The starting design is a 77-residue minibinder against ApaG, annotated as a Co2+/Mg2+ efflux protein, from a Bdellovibrionales bacterium.

Target: MQQVEKLEQYSEKTRGIEVTVAPVFLQQESDIDQSVYAYSYTVRIRNEGTVAVKLINRHWVVMSGGRQIADVKGEGVVGQQPILGPGEAYEYTSGTIVVDPVGSMHGTYTFHSETGEFFDVAIPSFNLLFIASDTIH

Starting design: MEEERRRRRRLYLLILLEIAERSAREELEKGNSYARVTQEFIVPDDDEVSFYEMQVTMEKDDDGDYLEYVKITEIEQ

Here is the predicted structure of the unmutated complex.
């Protein structure tokens, strides 16, 4: 068995575009006693199709305690609108602070194909969970 | 109150800056004299969230000292 703590990964593929998200709890930046739960999440987008696509927009929905608390839309990601040729991938890391031990995020990217079509690609829903790892039985 | 809200916002931004700075330092440790990382952050703001883009640039000058530049932009929803 692997001895490395397995990072939770979430993946979904839409029309040949695979989106993978790996959230990580940041213990050094968190303060549980003050309800500060800090996470980073790394997004990898891979074009497994046969034509180039350009990331145009992103749309994020944030859930906390079973409620939608945010609906964030914008151009590009981290200040860029990457173009992905066949087989190419783009990766970026972002973060969040939540005040509940349970939350989640999901959304879409809008791409423009070199063939002229605009289409949405799903961002898999991923959890932002604080787990007390010393809890046994 | 507005004063406590500003204090929490300042605390959160400092935490996020530490995250972005760590990423920039890791790039410099690969042997580069220059690193620029851009990260996006979603943070609590009372019953809602605020969305920030944070760009951290780090470079070593001719004397080997670090210069750091930070640009923080709030992204409107």

The binder's first strand pairs with the target's backbone at Gly95 and Ile97. Its helix rests on the target's Leu26, Glu29 and Ile97, and its second strand covers the target's Ile69, Ala70 and Val72. All structures and outcomes here are computed, with nothing measured in a lab.

## Design 1: position 41

Asparagine goes in place of the binder's Phe41, which lies against the target's Gly95. This is predicted to leave a weaker binder. Asn41 hydrogen-bonds to that glycine's backbone, but neighboring Glu40 loses its own backbone bond there, so the polar contact may come at the expense of strand pairing.

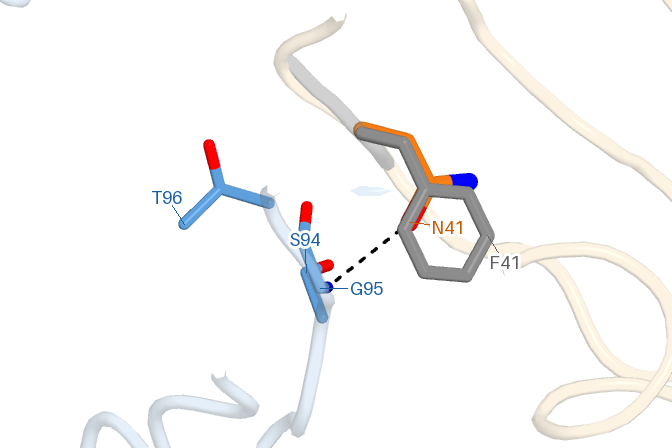
Asparagine in place of Phe41 near the target's Ser94, Gly95 and Thr96, with the old side chain gray, the new one orange and target residues blue. The close-ups each come from a single predicted structure, whose polar contacts are dashed; a bond that most other predictions lack is treated as absent in the text.

## Design 2: position 42

Tyrosine goes in place of Ile42, which touches the target's Val62 and pairs with its Gly95 and Ile97. Predicted binding goes down sharply. No reliable pose emerges, perhaps because the ring is too bulky for this spot.

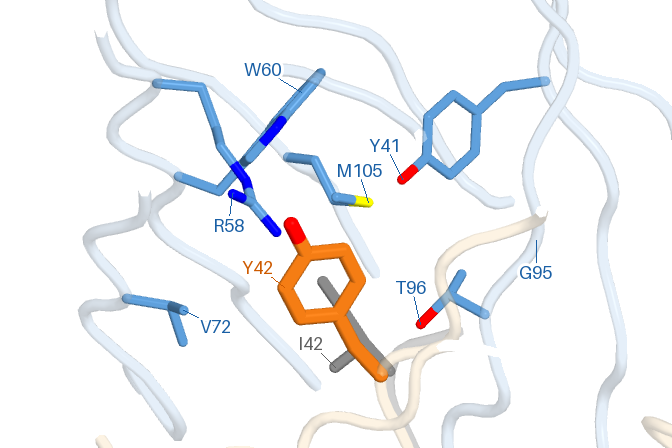
Tyrosine in place of Ile42, near the target's Trp60, Val72 and Gly95.

## Design 3: positions 22, 42, 53 and 75

This design has aspartate in place of Arg22, threonine in place of Ile42, tyrosine in place of Glu53 and valine in place of Ile75. Arg22 forms a salt bridge with the target's Glu29, Glu53 bonds to its Gly79 backbone, and Ile75 grazes its Arg58.

When these enter the running best, modelled binding declines steeply. The binder has no dependable placement. Charge repulsion at position 22 and polarity at 42 are plausible causes, but neither is isolated.

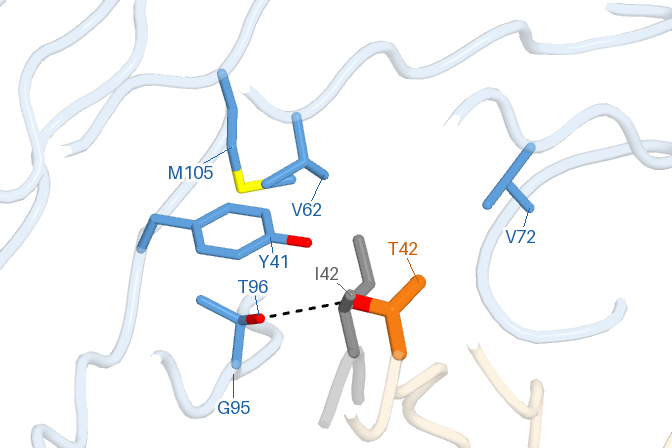
Threonine in place of Ile42, near the target's Val62, Val72 and Thr96.

## Design 4: position 40

Aspartate goes in place of Glu40, which forms a salt bridge with the target's Arg58 and contacts its Val77, Val78, Ser94 and Gly95. The prediction is greatly improved binding, and this becomes the running best.

Asp40 keeps the salt bridge and hydrogen bonds, while Ile42 now reaches the target's Trp60 and Val43 its Ile97. The shorter side chain probably lets the strand settle more snugly.

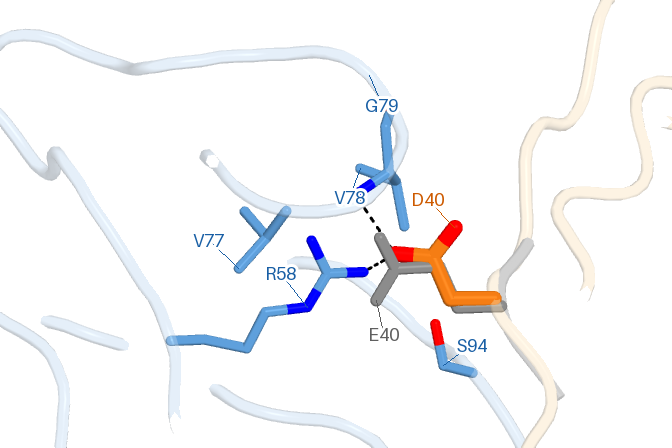
Aspartate in place of Glu40, near the target's Arg58, Val78 and Ser94.

## Design 5: positions 40, 42, 51 and 53

The mutations are phenylalanine in place of Asp40, valine in place of Ile42, and isoleucine in place of both Phe51 and Glu53. Asp40 and Ile42 hold the paired strand, Phe51 covers the target's Arg58 and Val72, and Glu53 bonds to its Gly79.

Together they leave a much weaker binder in the prediction. The pose shifts, with Phe40 moving to the target's Val62, Thr96 and Met105, and Val42 to its Val98 and Val99. The strand seems to have slid out of register.

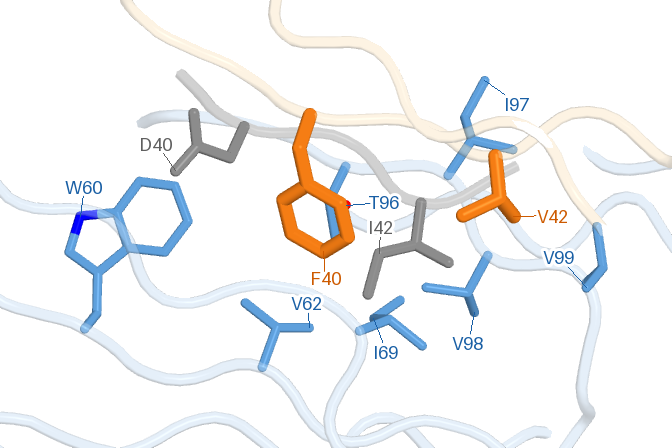
Phenylalanine in place of Asp40 and valine in place of Ile42, with the old binder laid onto the new pose near the target's Val62, Thr96 and Val98.

## Design 6: positions 40 and 42

Phenylalanine in place of Asp40 and valine in place of Ile42 now come alone, at positions that touch the target's Val78 and Trp60 respectively. Expected binding goes far down. No convincing pose forms, so this pair suffices to disrupt the interface, possibly because a large ring cannot replace aspartate's hydrogen bonding.

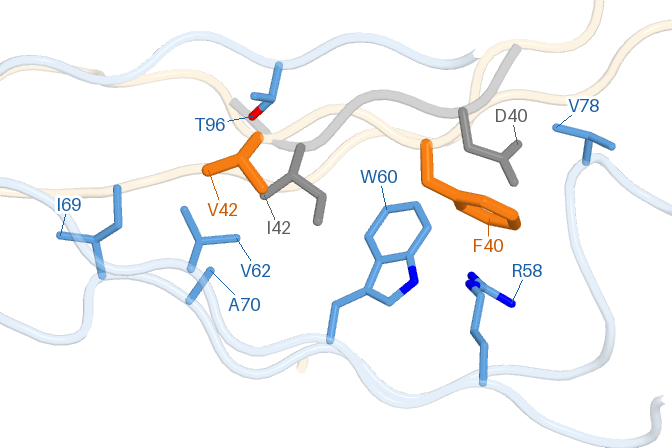
Phenylalanine in place of Asp40 and valine in place of Ile42, near the target's Arg58, Trp60 and Val78.

## Design 7: positions 19, 39, 44 and 49

This design puts methionine in place of Ile19, threonine in place of Gln39, isoleucine in place of Pro44 and tryptophan in place of Val49. In order, the old residues touch the target's Leu26 and Glu29, Thr93, Ile97 and Val99, and Ala70.

With these in the running best, predicted binding declines markedly. Ile44 gains a backbone bond to the target's Ile97 and Trp49 spreads over its Ala70 to Val72, but Ile42 loses its Val62 and Thr96 contacts. The added bulk may unsettle the strand.

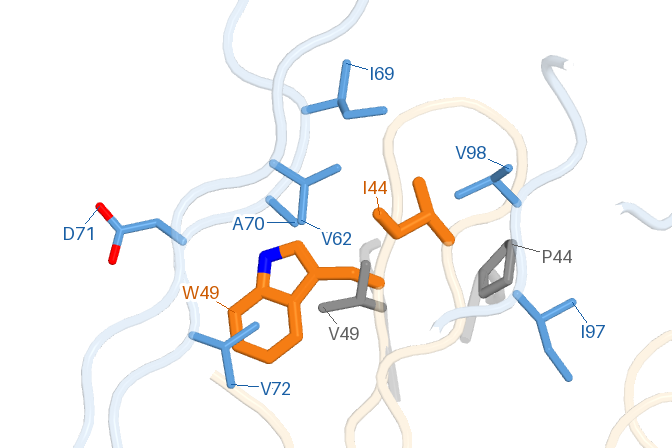
Isoleucine in place of Pro44 and tryptophan in place of Val49, near the target's Ile69, Ala70 and Ile97.

## Design 8: position 39

Tyrosine goes in place of Gln39, which rests on the target's Thr93. The model indicates badly impaired binding. Tyr39 also reaches the target's Ser94, but Ile42 loses its Trp60 contact and its backbone bond to Gly95. The ring seems to disturb the pairing.

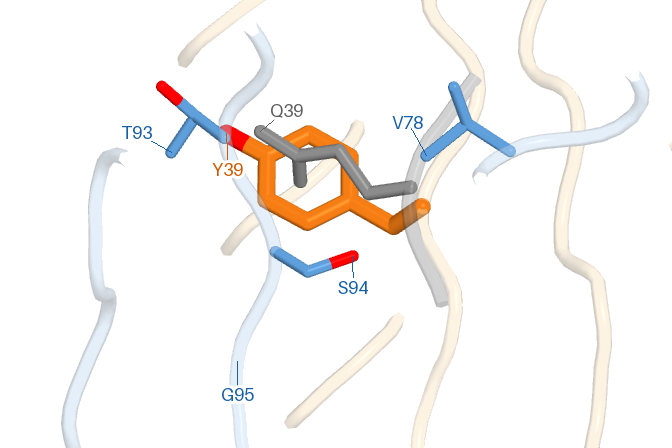
Tyrosine in place of Gln39, near the target's Thr93 and Ser94.

## Design 9: positions 50 and 51

Alanine goes in place of Ser50, which has no lasting target contact, and glutamate in place of Phe51, which covers the target's Arg58 and Val72. The pair yields a stronger predicted binder, and both are carried forward.

Glu51 takes over the salt bridge to the target's Arg58 from Asp40, while Ala50 stays clear. The new charge pairing may help, though neither mutation is tested alone.

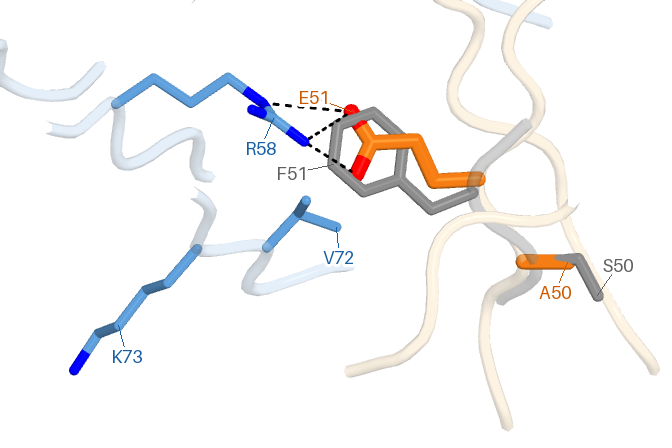
Glutamate in place of Phe51 and alanine in place of Ser50, near the target's Arg58 and Val72.

## Design 10: position 39

Tyrosine goes in place of Gln39 again, where the glutamine now only brushes the target's Val78, Thr93 and Ser94. Computed binding goes down. Tyr39 lies against the target's Thr93 and Ser94 and Asp40 regains its salt bridge, but Asp40's backbone bond to the target's Gly95 disappears. In both backgrounds, this ring apparently costs strand pairing.

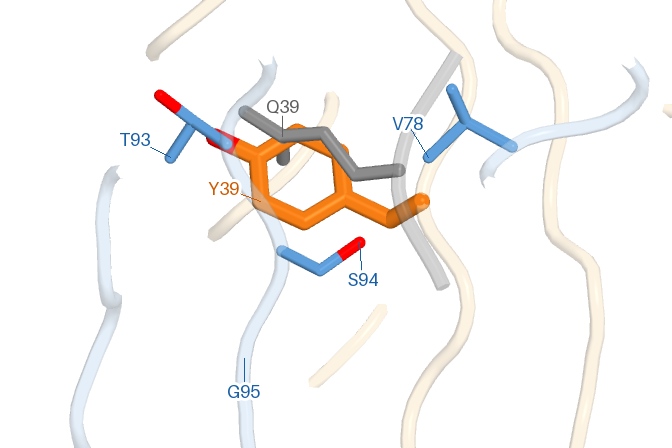
Tyrosine in place of Gln39, near the target's Thr93, Ser94 and Gly95.

## Design 11: positions 15, 16, 18 and 77

Here are leucine in place of Ile15, phenylalanine in place of Leu16, arginine in place of Glu18 and phenylalanine in place of Gln77. Ile15 and Leu16 touch the target's Ile97, Ile15 and Glu18 lie by its Glu29, and Gln77 contacts its Val72 and Lys73.

Once they are introduced, modelled binding declines substantially. Arg18 bonds to the target's Gln28 backbone, but Leu15 leaves its Glu29, Phe77 gives up the Lys73 bond, and Val43 and Val49 lose packing. These scattered losses may add up.

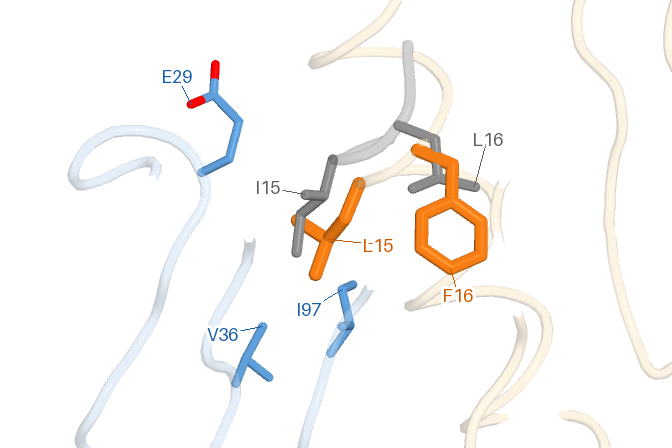
Leucine in place of Ile15 and phenylalanine in place of Leu16, near the target's Glu29, Val36 and Ile97.

## Design 12: positions 16 and 40

Lysine goes in place of Leu16, which touches the target's Ile97, and asparagine in place of Asp40, which bonds to its Val78 backbone. The prediction is severely impaired binding. No trustworthy pose remains. Either a charge against a hydrophobic patch or the loss of the acid could be responsible.

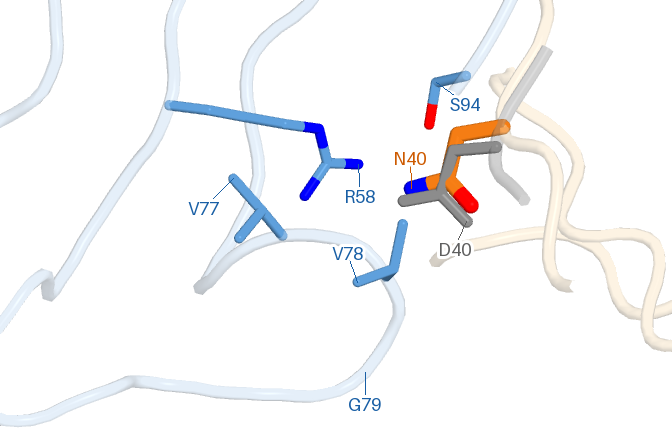
Asparagine in place of Asp40, laid onto the earlier pose near the target's Arg58, Val78 and Ser94.

## Design 13: positions 44, 46, 51 and 53

This design has valine in place of both Pro44 and Glu51, and arginine in place of both Asp46 and Glu53. Pro44 touches the target's Ile97 and Val99, Glu51 pairs with its Arg58, Glu53 bonds to its Gly79, and Asp46 has no stable contact.

The set leaves a stronger binder by prediction and becomes the running best. Val44 meets the target's Ile69 and Ala70 and bonds to its Ile97 backbone, probably using the amide hydrogen that proline lacks. Val51 touches the target's Val72, Arg53 its Val78, and the helix its Gln34. Isoleucine at 44 made the same bond in design 7, so that bond guarantees no gain, and credit belongs to the group.

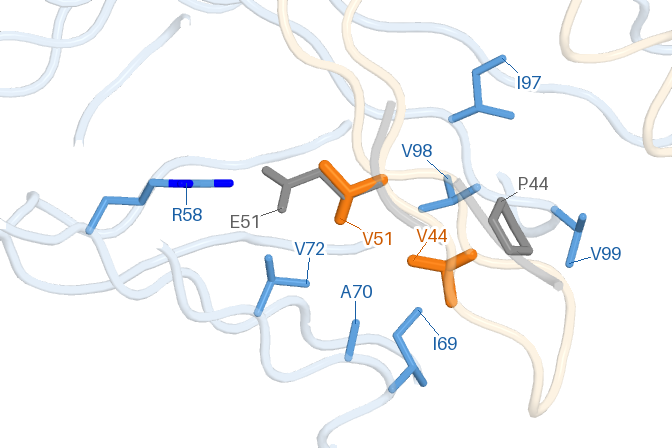
Valine in place of both Pro44 and Glu51, near the target's Ile69, Val72 and Ile97.

## Design 14: positions 7, 15, 40 and 42

Histidine goes in place of both Arg7 and Ile15, valine in place of Asp40 and phenylalanine in place of Ile42. Arg7 bonds to the target's Gln34, Ile15 touches its Glu29, Val36 and Ile97, and the others pair with its Gly95.

Predicted binding goes down heavily. The pose is unreliable, and the ring at 42 is one suspect, given tyrosine's effect there.

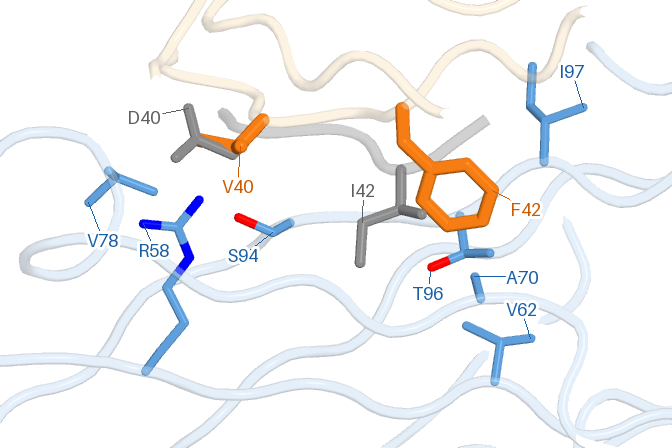
Phenylalanine in place of Ile42 and valine in place of Asp40, laid onto the earlier pose near the target's Val62, Val78 and Thr96.

## Design 15: positions 34 and 58

Threonine goes in place of the binder's Tyr34 and alanine in place of its Met58, neither of which keeps contact with the target. With these introduced, expected binding holds about steady, and they are not kept. The new residues also stay off the interface, which likely explains the indifference.

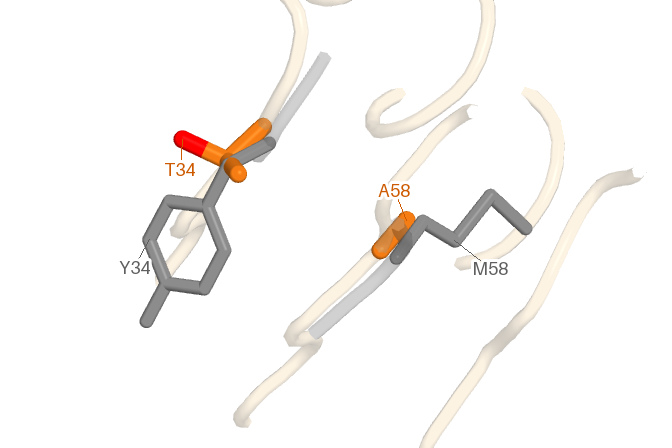
Threonine in place of Tyr34 and alanine in place of Met58, with no target residue close enough to draw.

## Design 16: positions 8 and 45

Tyrosine goes in place of Arg8, which bonds to the target's Gln34 backbone, and phenylalanine in place of Asp45, which touches its Val99. The model gives strongly impaired binding. Neither ring finds a firm contact, and Val44 leaves the target's Ala70, though these losses hardly explain so large a drop.

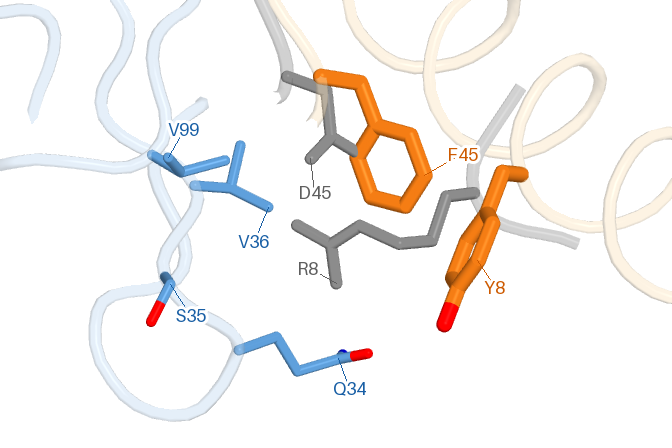
Tyrosine in place of Arg8 and phenylalanine in place of Asp45, near the target's Gln34 and Val99.

## Design 17: positions 11, 41, 42 and 53

The mutations are phenylalanine in place of Leu11, tryptophan in place of Phe41, valine in place of Ile42 and threonine in place of Arg53. In order, the old residues touch the target's Gln34, Gly95, Trp60 and Val72, and Val78.

They leave a roughly equally good binder in the prediction and are not kept. Phe11 adds the target's Val36 and Trp41 its Thr96 and Ile97, perhaps offsetting lost contacts with its Gln34, Trp60 and Val78. Val42 preserves the pairing, which points toward Phe40 as the problem in designs 5 and 6.

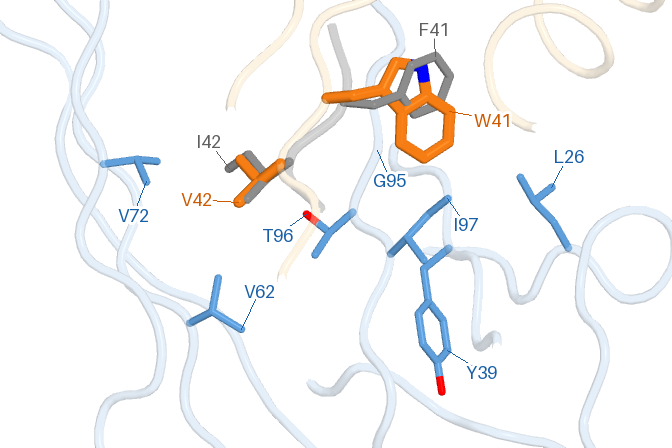
Valine in place of Ile42 and tryptophan in place of Phe41, near the target's Val72, Gly95 and Ile97.

## What the target asks of a binder

Design 13 is the best overall, with a confidently modelled interface and far better predicted binding than the start. It carries Asp40, Val44, Arg46, Ala50, Val51 and Arg53.

Final design: MEEERRRRRRLYLLILLEIAERSAREELEKGNSYARVTQDFIVVDRDEVAVYRMQVTMEKDDDGDYLEYVKITEIEQ

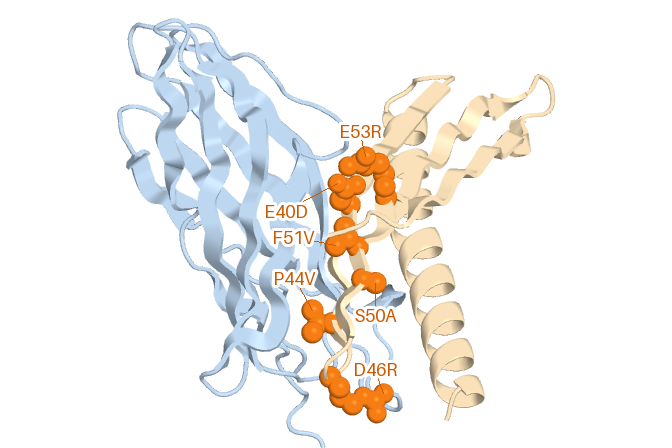
The final complex, with the target pale blue, the binder pale orange and side chains that differ from the start as orange spheres.

The predictions favor a binder strand that stays paired with the target's Gly95 and Ile97. Aspartate at binder position 40 is the clearest single gain, while its salt bridge to the target's Arg58 appears dispensable. Position 42 suits a branched hydrophobic residue, 41 an aromatic one, and valines at 44 and 51 fit the target's Ile69, Ala70 and Val72.

On the helix, the favored design keeps hydrophobic residues at 12, 15, 16 and 19 against the target's Leu26, Val36 and Ile97, with Arg22 facing its Glu29 and Arg7 and Arg8 reaching its Gln34. The predictions argue against rings at 39, 40 and 42, asparagine at 41, and extra contacts gained at the cost of backbone pairing.